Target, small ribosomal subunit protein bS6: MRHYEVMVILDPDLEERAVSPLIETFLAVVRNGGGKVEKVDTWGRRRLSYEINKKPEGIYSVIDINATPDVVKELDRQLNLNESVLRTKVLRPETH

Starting binder, a 112-residue nanobody: EVQLVESGGGLVQAGGSLRLSCVASGIIISKNVMAWYRQPPGNERDWVATIYRELIGYADSVKGRFTVSRDNAKNTLYLQMNSLEPEDTATYYCWDLKRNIWGQGTLVTVSS

Here is the predicted structure of the unmutated complex.
């Protein structure tokens, strides 16, 4: 088990009420793999430094999890298959 | 044209069970993010559950009591509701997240 930060940029056209349910649904990958979700922090719409899929904005969410590398890899894979997910970035666990 | 039609609502006593159905046309539900929401009388719609492929999310208030499933051959989404409480009284809606399409809703009334 290692600590990861997963940044997810979502389609800005999503209904606000859909954001948390969508994220919670993908986090089933973490729970099913024996990991733990520590925090979900949604920052709202932000301008992108360049357009992704012709969208100049995205909804940013940062997710703190404790999971195995294989579980994080699967979460990232599942996120990137969905058209409402514009981009993901997995940030490495803390090192000493 | 995408349509979602809910059914299976009714009056049930506390502790009882109901199974709701949502029949979809114009989309393939197994390839989309589908959700159940509910609207208690005088309140806003609250999230109940979401299903996408093999992934399912539940609101904390229904975990362990409600189960989402689907029948791909019938293009139908289900919500099995067990151990119903009066607080579960609401109109239940099926929702296609990507297209922002709602069904007409089905009323569930749980009496004490």

The site is mostly helical, taking in target residues from Arg17 to Val29 along with Arg77, Gln78 and Leu81. Loops add Asp11, Leu14, Glu15 and Asn82 to Ser84. The nanobody meets this surface with its three CDR loops and part of its framework. Numbering is sequential along each chain and follows no antibody scheme. Every structure here, and every gain, loss or tie, is computed rather than measured.

The first variant is Gly57Leu, in CDR2, where the glycine only grazes the target's Thr25. It ranks far worse than the starting design, and no reliable binding arrangement emerges. There may be too little room for a leucine against the helix, or the binder may need glycine's backbone freedom.

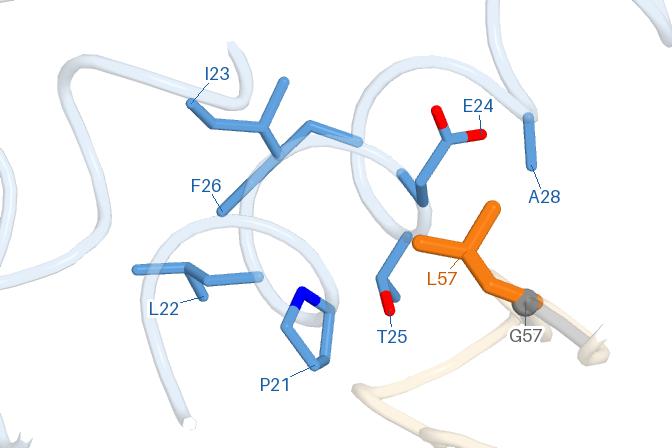
Gly57Leu laid onto the earlier pose near target Glu24 and Thr25, with the old side chain gray, the new one orange and target residues blue. Only one of the repeated predictions is pictured each time, with dashes for its possible hydrogen bonds; the discussion ignores those that don't recur across predictions.

Asn100Leu changes a CDR3 residue that rests against the target's Glu15 and hydrogen-bonds to it. Binding is predicted to be much weaker, with the nanobody's placement uncertain. Leucine is similar in size but has no amide to offer a carboxylate, which suggests that the polar pairing matters.

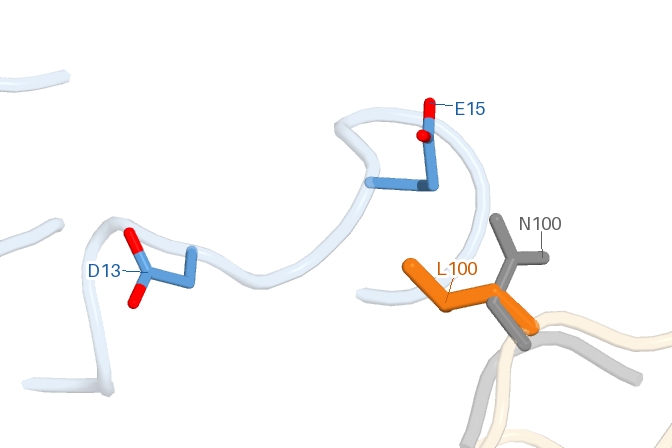
Asn100Leu with target Asp13 and Glu15.

Gly57His puts a polar ring in place of the glycine that skims target Thr25. This is expected to reduce affinity sharply, and the complex again has no dependable pose. Since a polar and a nonpolar replacement fare alike, size or backbone geometry is the likelier obstacle.

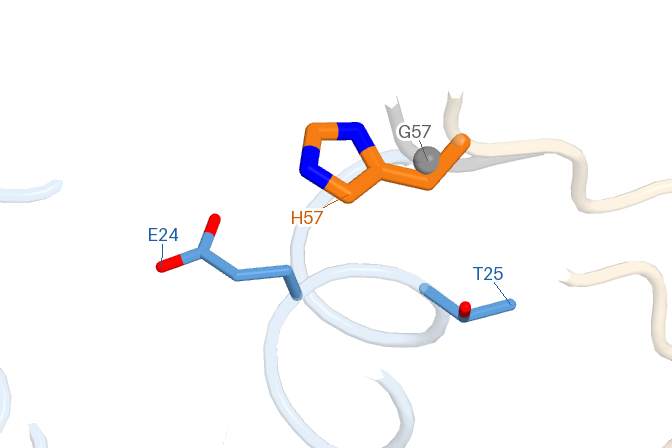
Gly57His with target Glu24 and Thr25.

In Thr50Tyr, the edited CDR2 residue is one that sits against the target's Thr25. The variant ranks far worse and cannot be docked with confidence. A tyrosine ring probably overfills the space that threonine occupies against the helix.

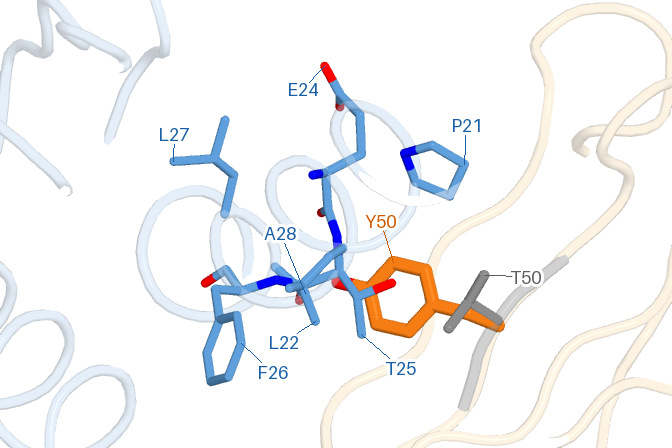
Thr50Tyr laid onto the earlier pose, with target Pro21, Leu22, Thr25 and Phe26.

Leu55Asp replaces a CDR2 leucine nestled among target Thr25, Phe26, Val29 and Gln78. The prediction is for far weaker binding, without a well-defined complex. Aspartate would give up nonpolar contact and bring a charge into a largely hydrophobic patch, a plausible reason for the drop.

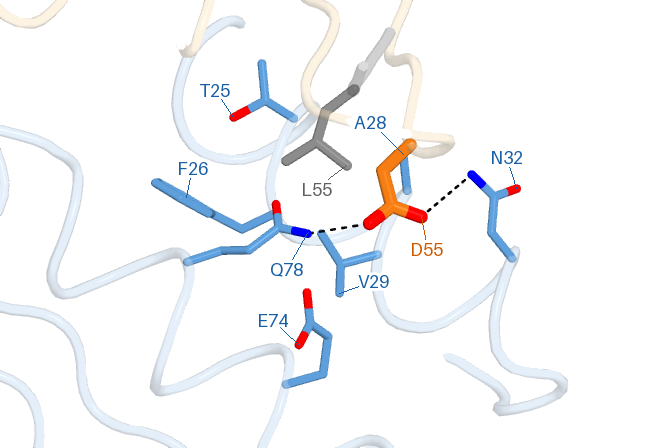
Leu55Asp with target Thr25, Phe26, Val29 and Gln78.

Arg53Asp reverses the charge of a CDR2 residue that brushes the target's Gln78. It ranks worse. Asp53 makes no lasting contact with the target, perhaps because it is too short. It also adds negative charge beside the binder's Glu54, which already lies near target Glu74.

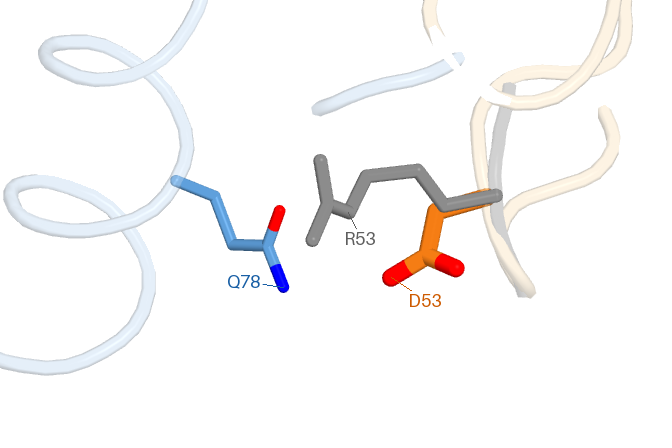
Arg53Asp with target Gln78.

Leu97Ile alters a CDR3 residue lying against target Ala18 and Leu22. The variant is predicted to bind more tightly and becomes the best design so far. Ile97 keeps the contact with Ala18 but not with Leu22, so the contacts do not explain the gain. Its branching close to the backbone may help steady CDR3.

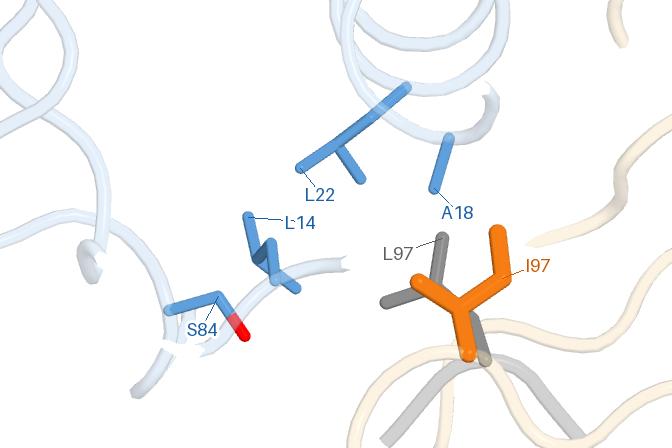
Leu97Ile with target Leu14, Ala18, Leu22 and Ser84.

With Ile97 carried forward, Val33Trp/Thr50Asn changes the CDR1 valine touching target Leu22 and the CDR2 threonine touching target Thr25. The pair ranks far worse than the best design so far, and its position on the target is unresolved. Tryptophan may be too bulky and asparagine may fit the helix less well, but their effects cannot be separated.

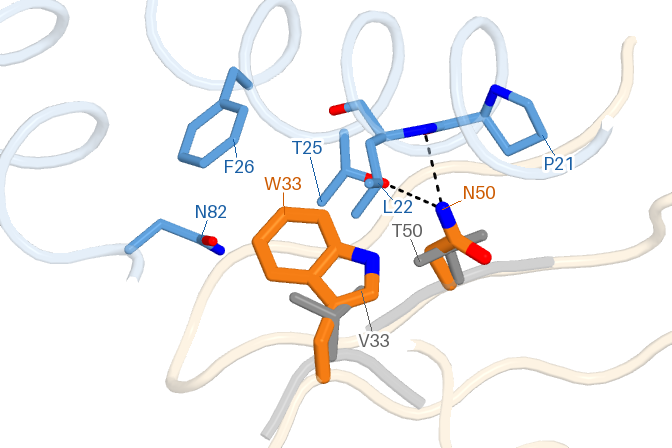
Val33Trp/Thr50Asn with target Leu22, Thr25, Phe26 and Asn82.

Tyr52Asp/Gly57Leu edits CDR2 at the tyrosine that leans on target Phe26 and Asn82, and at the glycine beside target Thr25. A large reduction in affinity is expected, and no trustworthy pose is found. Gly57Leu did as much alone in the starting design, so this says little about aspartate at position 52.

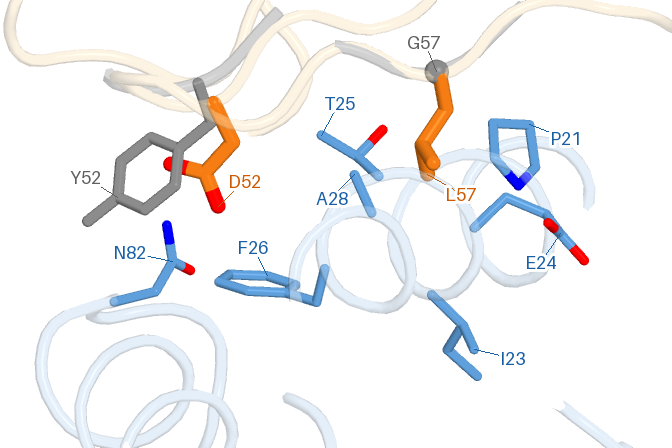
Tyr52Asp/Gly57Leu laid onto the earlier pose, with target Thr25, Phe26 and Asn82.

Ile56Tyr enlarges a CDR2 residue in glancing contact with target Thr25 and Ala28. The ranking is essentially unchanged, and the edit is not kept. Tyr56 touches the same residues just as lightly, while the binder's Leu55 loses contact with target Gln78. Position 56 seems to lie at the rim, where a ring fits but adds little.

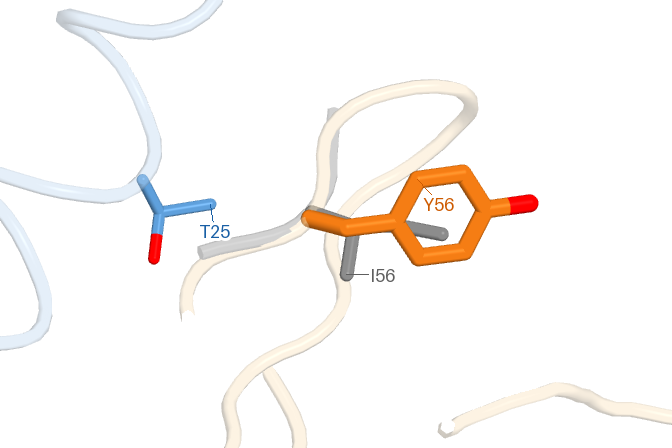
Ile56Tyr with target Thr25.

Asn32His/Arg53Lys combines an edit in CDR1, where Asn32 has no regular contact with the target, with one in CDR2, where Arg53 lightly meets target Gln78 and Leu81. Together they are expected to enhance affinity, and both enter the best design so far. His32 stays clear of the target, while Lys53 hydrogen-bonds to Gln78. The binder's Glu54 gives up its own bond to Gln78 and no longer sits near the like-charged target Glu74. In CDR3, Lys98 switches its salt bridge from target Glu83 to Asp11, and Arg99 pairs with Glu83. Better charge matching may underlie the gain, though neither edit can be credited alone.

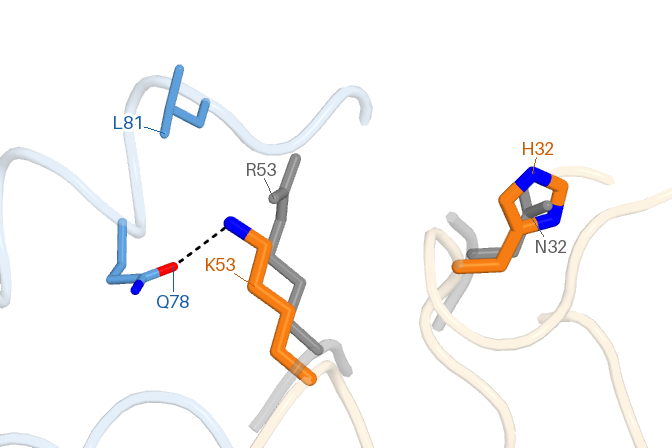
Asn32His/Arg53Lys with target Gln78 and Leu81.

Tyr52His substitutes a smaller ring for the tyrosine, which in the best design so far rests on target Phe26. It is predicted to bind far more weakly. His52 still meets Phe26, but the binder's Lys53 loses its hydrogen bond to target Gln78. These modest changes do not readily account for so large a drop.

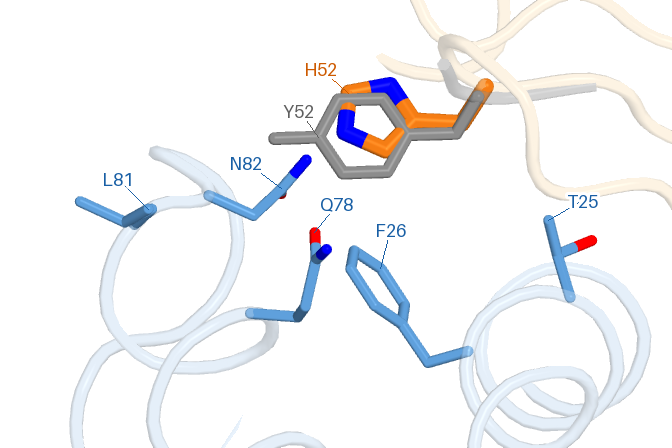
Tyr52His with target Phe26, Gln78, Leu81 and Asn82.

Tyr52Thr removes the ring against target Phe26 altogether. This variant ranks about level with the best design so far, which keeps its tyrosine. Thr52 maintains the Phe26 contact, while the binder's Lys53 lets go of target Gln78 and Leu55 loses a contact with target Ala28. The binder's Glu54 now hydrogen-bonds to Gln78 and forms a salt bridge with target Arg77, although it is again near Glu74. These pairings may supply compensation that the histidine variant lacks. A ring at position 52 appears not to be essential.

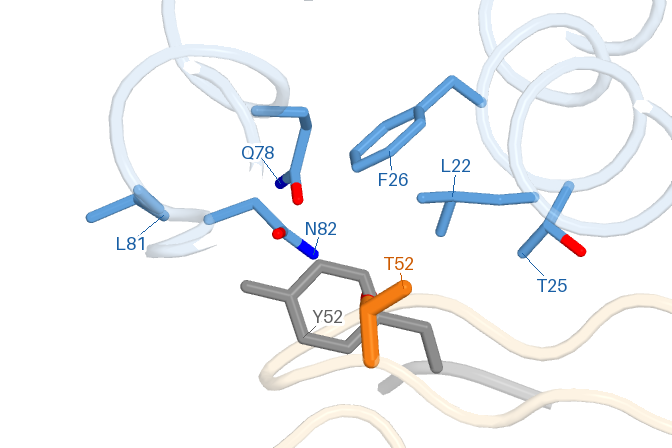
Tyr52Thr with target Leu22, Phe26, Gln78 and Asn82.

Val33Thr swaps a methyl for a hydroxyl on the CDR1 residue touching target Leu22. Tighter binding is predicted, making this the best design so far. Thr33 hydrogen-bonds to target Asn82 in place of the Leu22 contact. The binder's Tyr52 gains a hydrogen bond to the backbone of target Leu81, while Leu55 slips off target Ala28. Threonine probably suits this spot because it keeps valine's compact shape while offering a partner to the nearby amide.

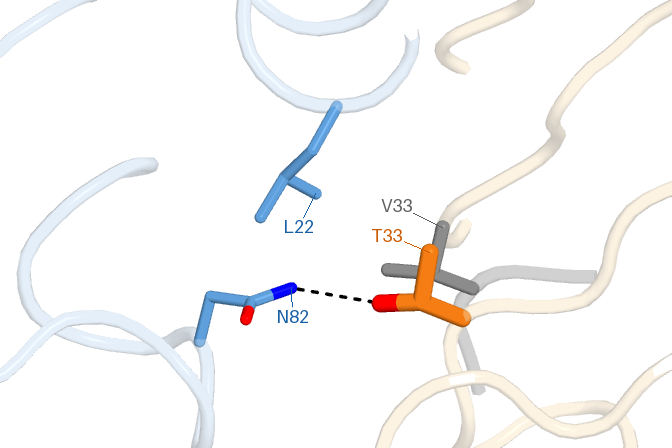
Val33Thr with target Leu22 and Asn82.

Tyr52Ile/Arg99Thr comes next. Tyr52 now contacts target Phe26 and Asn82 and bonds to the Leu81 backbone, and Arg99 forms a salt bridge with target Glu83. The variant ranks worse. Ile52 settles against Leu22, Thr25 and Phe26, Thr99 has no stable target contact, and the binder's Lys53 loses its bond to Gln78. The added nonpolar contact apparently fails to repay the lost polar pairings, but each edit's share is unknown.

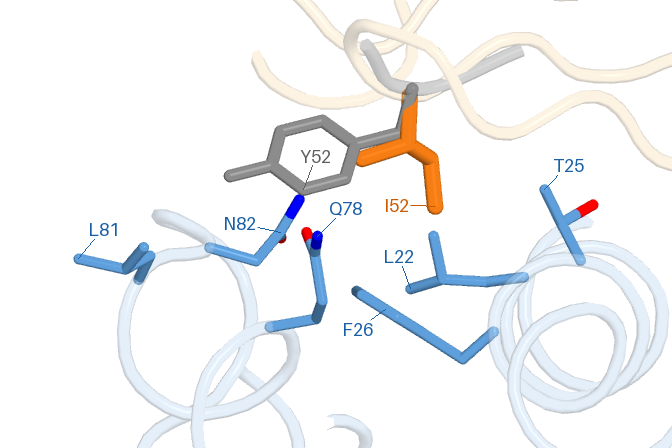
The Tyr52Ile edit with target Leu22, Thr25, Phe26, Leu81 and Asn82.

Ile28Thr changes a CDR1 residue that makes no sustained contact with the target. Predicted affinity stays about the same, and the edit is not adopted. Thr28 is likewise outside the interface, which probably explains the indifference.

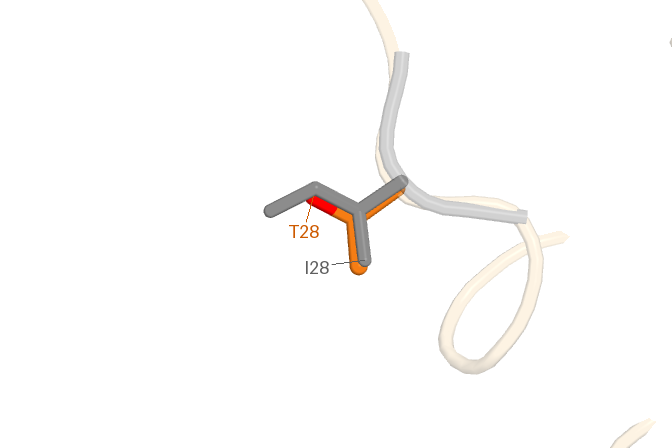
Ile28Thr, with no target residue close enough to be drawn.

The best design overall carries Asn32His/Val33Thr/Arg53Lys/Leu97Ile. It ranks far better than the start, and its interface is modelled with confidence.

Final binder: EVQLVESGGGLVQAGGSLRLSCVASGIIISKHTMAWYRQPPGNERDWVATIYKELIGYADSVKGRFTVSRDNAKNTLYLQMNSLEPEDTATYYCWDIKRNIWGQGTLVTVSS

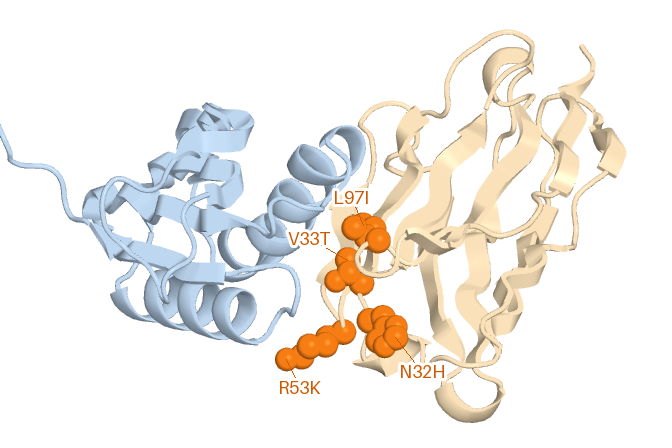
The whole final complex, with the target pale blue, the binder pale orange and side chains that differ from the start as orange spheres.

For this target, the predictions favor close nonpolar contact along the helix, with polar partners at its edges. The binder's Leu55 provides a hydrophobic side chain for target Phe26 and Val29, and Ile97, preferred to leucine, meets Leu14 and Ala18. Compact Thr50 and Gly57 suit the approach to target Thr25. The binder's Tyr37, Trp47, Trp95 and Trp102 cover the stretch from target Glu15 to Glu24, though these aromatic positions remain untested.

At the edges, the favored design uses Thr33 to hydrogen-bond with target Asn82, Tyr52 with the Leu81 backbone, Lys53 with Gln78 and Asn100 with Glu15. Positive Lys98 and Arg99 pair with target Asp11 and Glu83. Some like charges remain close: binder Arg45 to target Arg17, Lys53 to Arg77, and Asp96 to Glu83.

The predictions argue against bulk at binder positions 50 and 57, aspartate at 53 or 55, leucine at 100 and histidine at 52. Threonine at 52 is tolerated in the design that still has Val33, while the substitutions tried at 28 and 56 make little difference.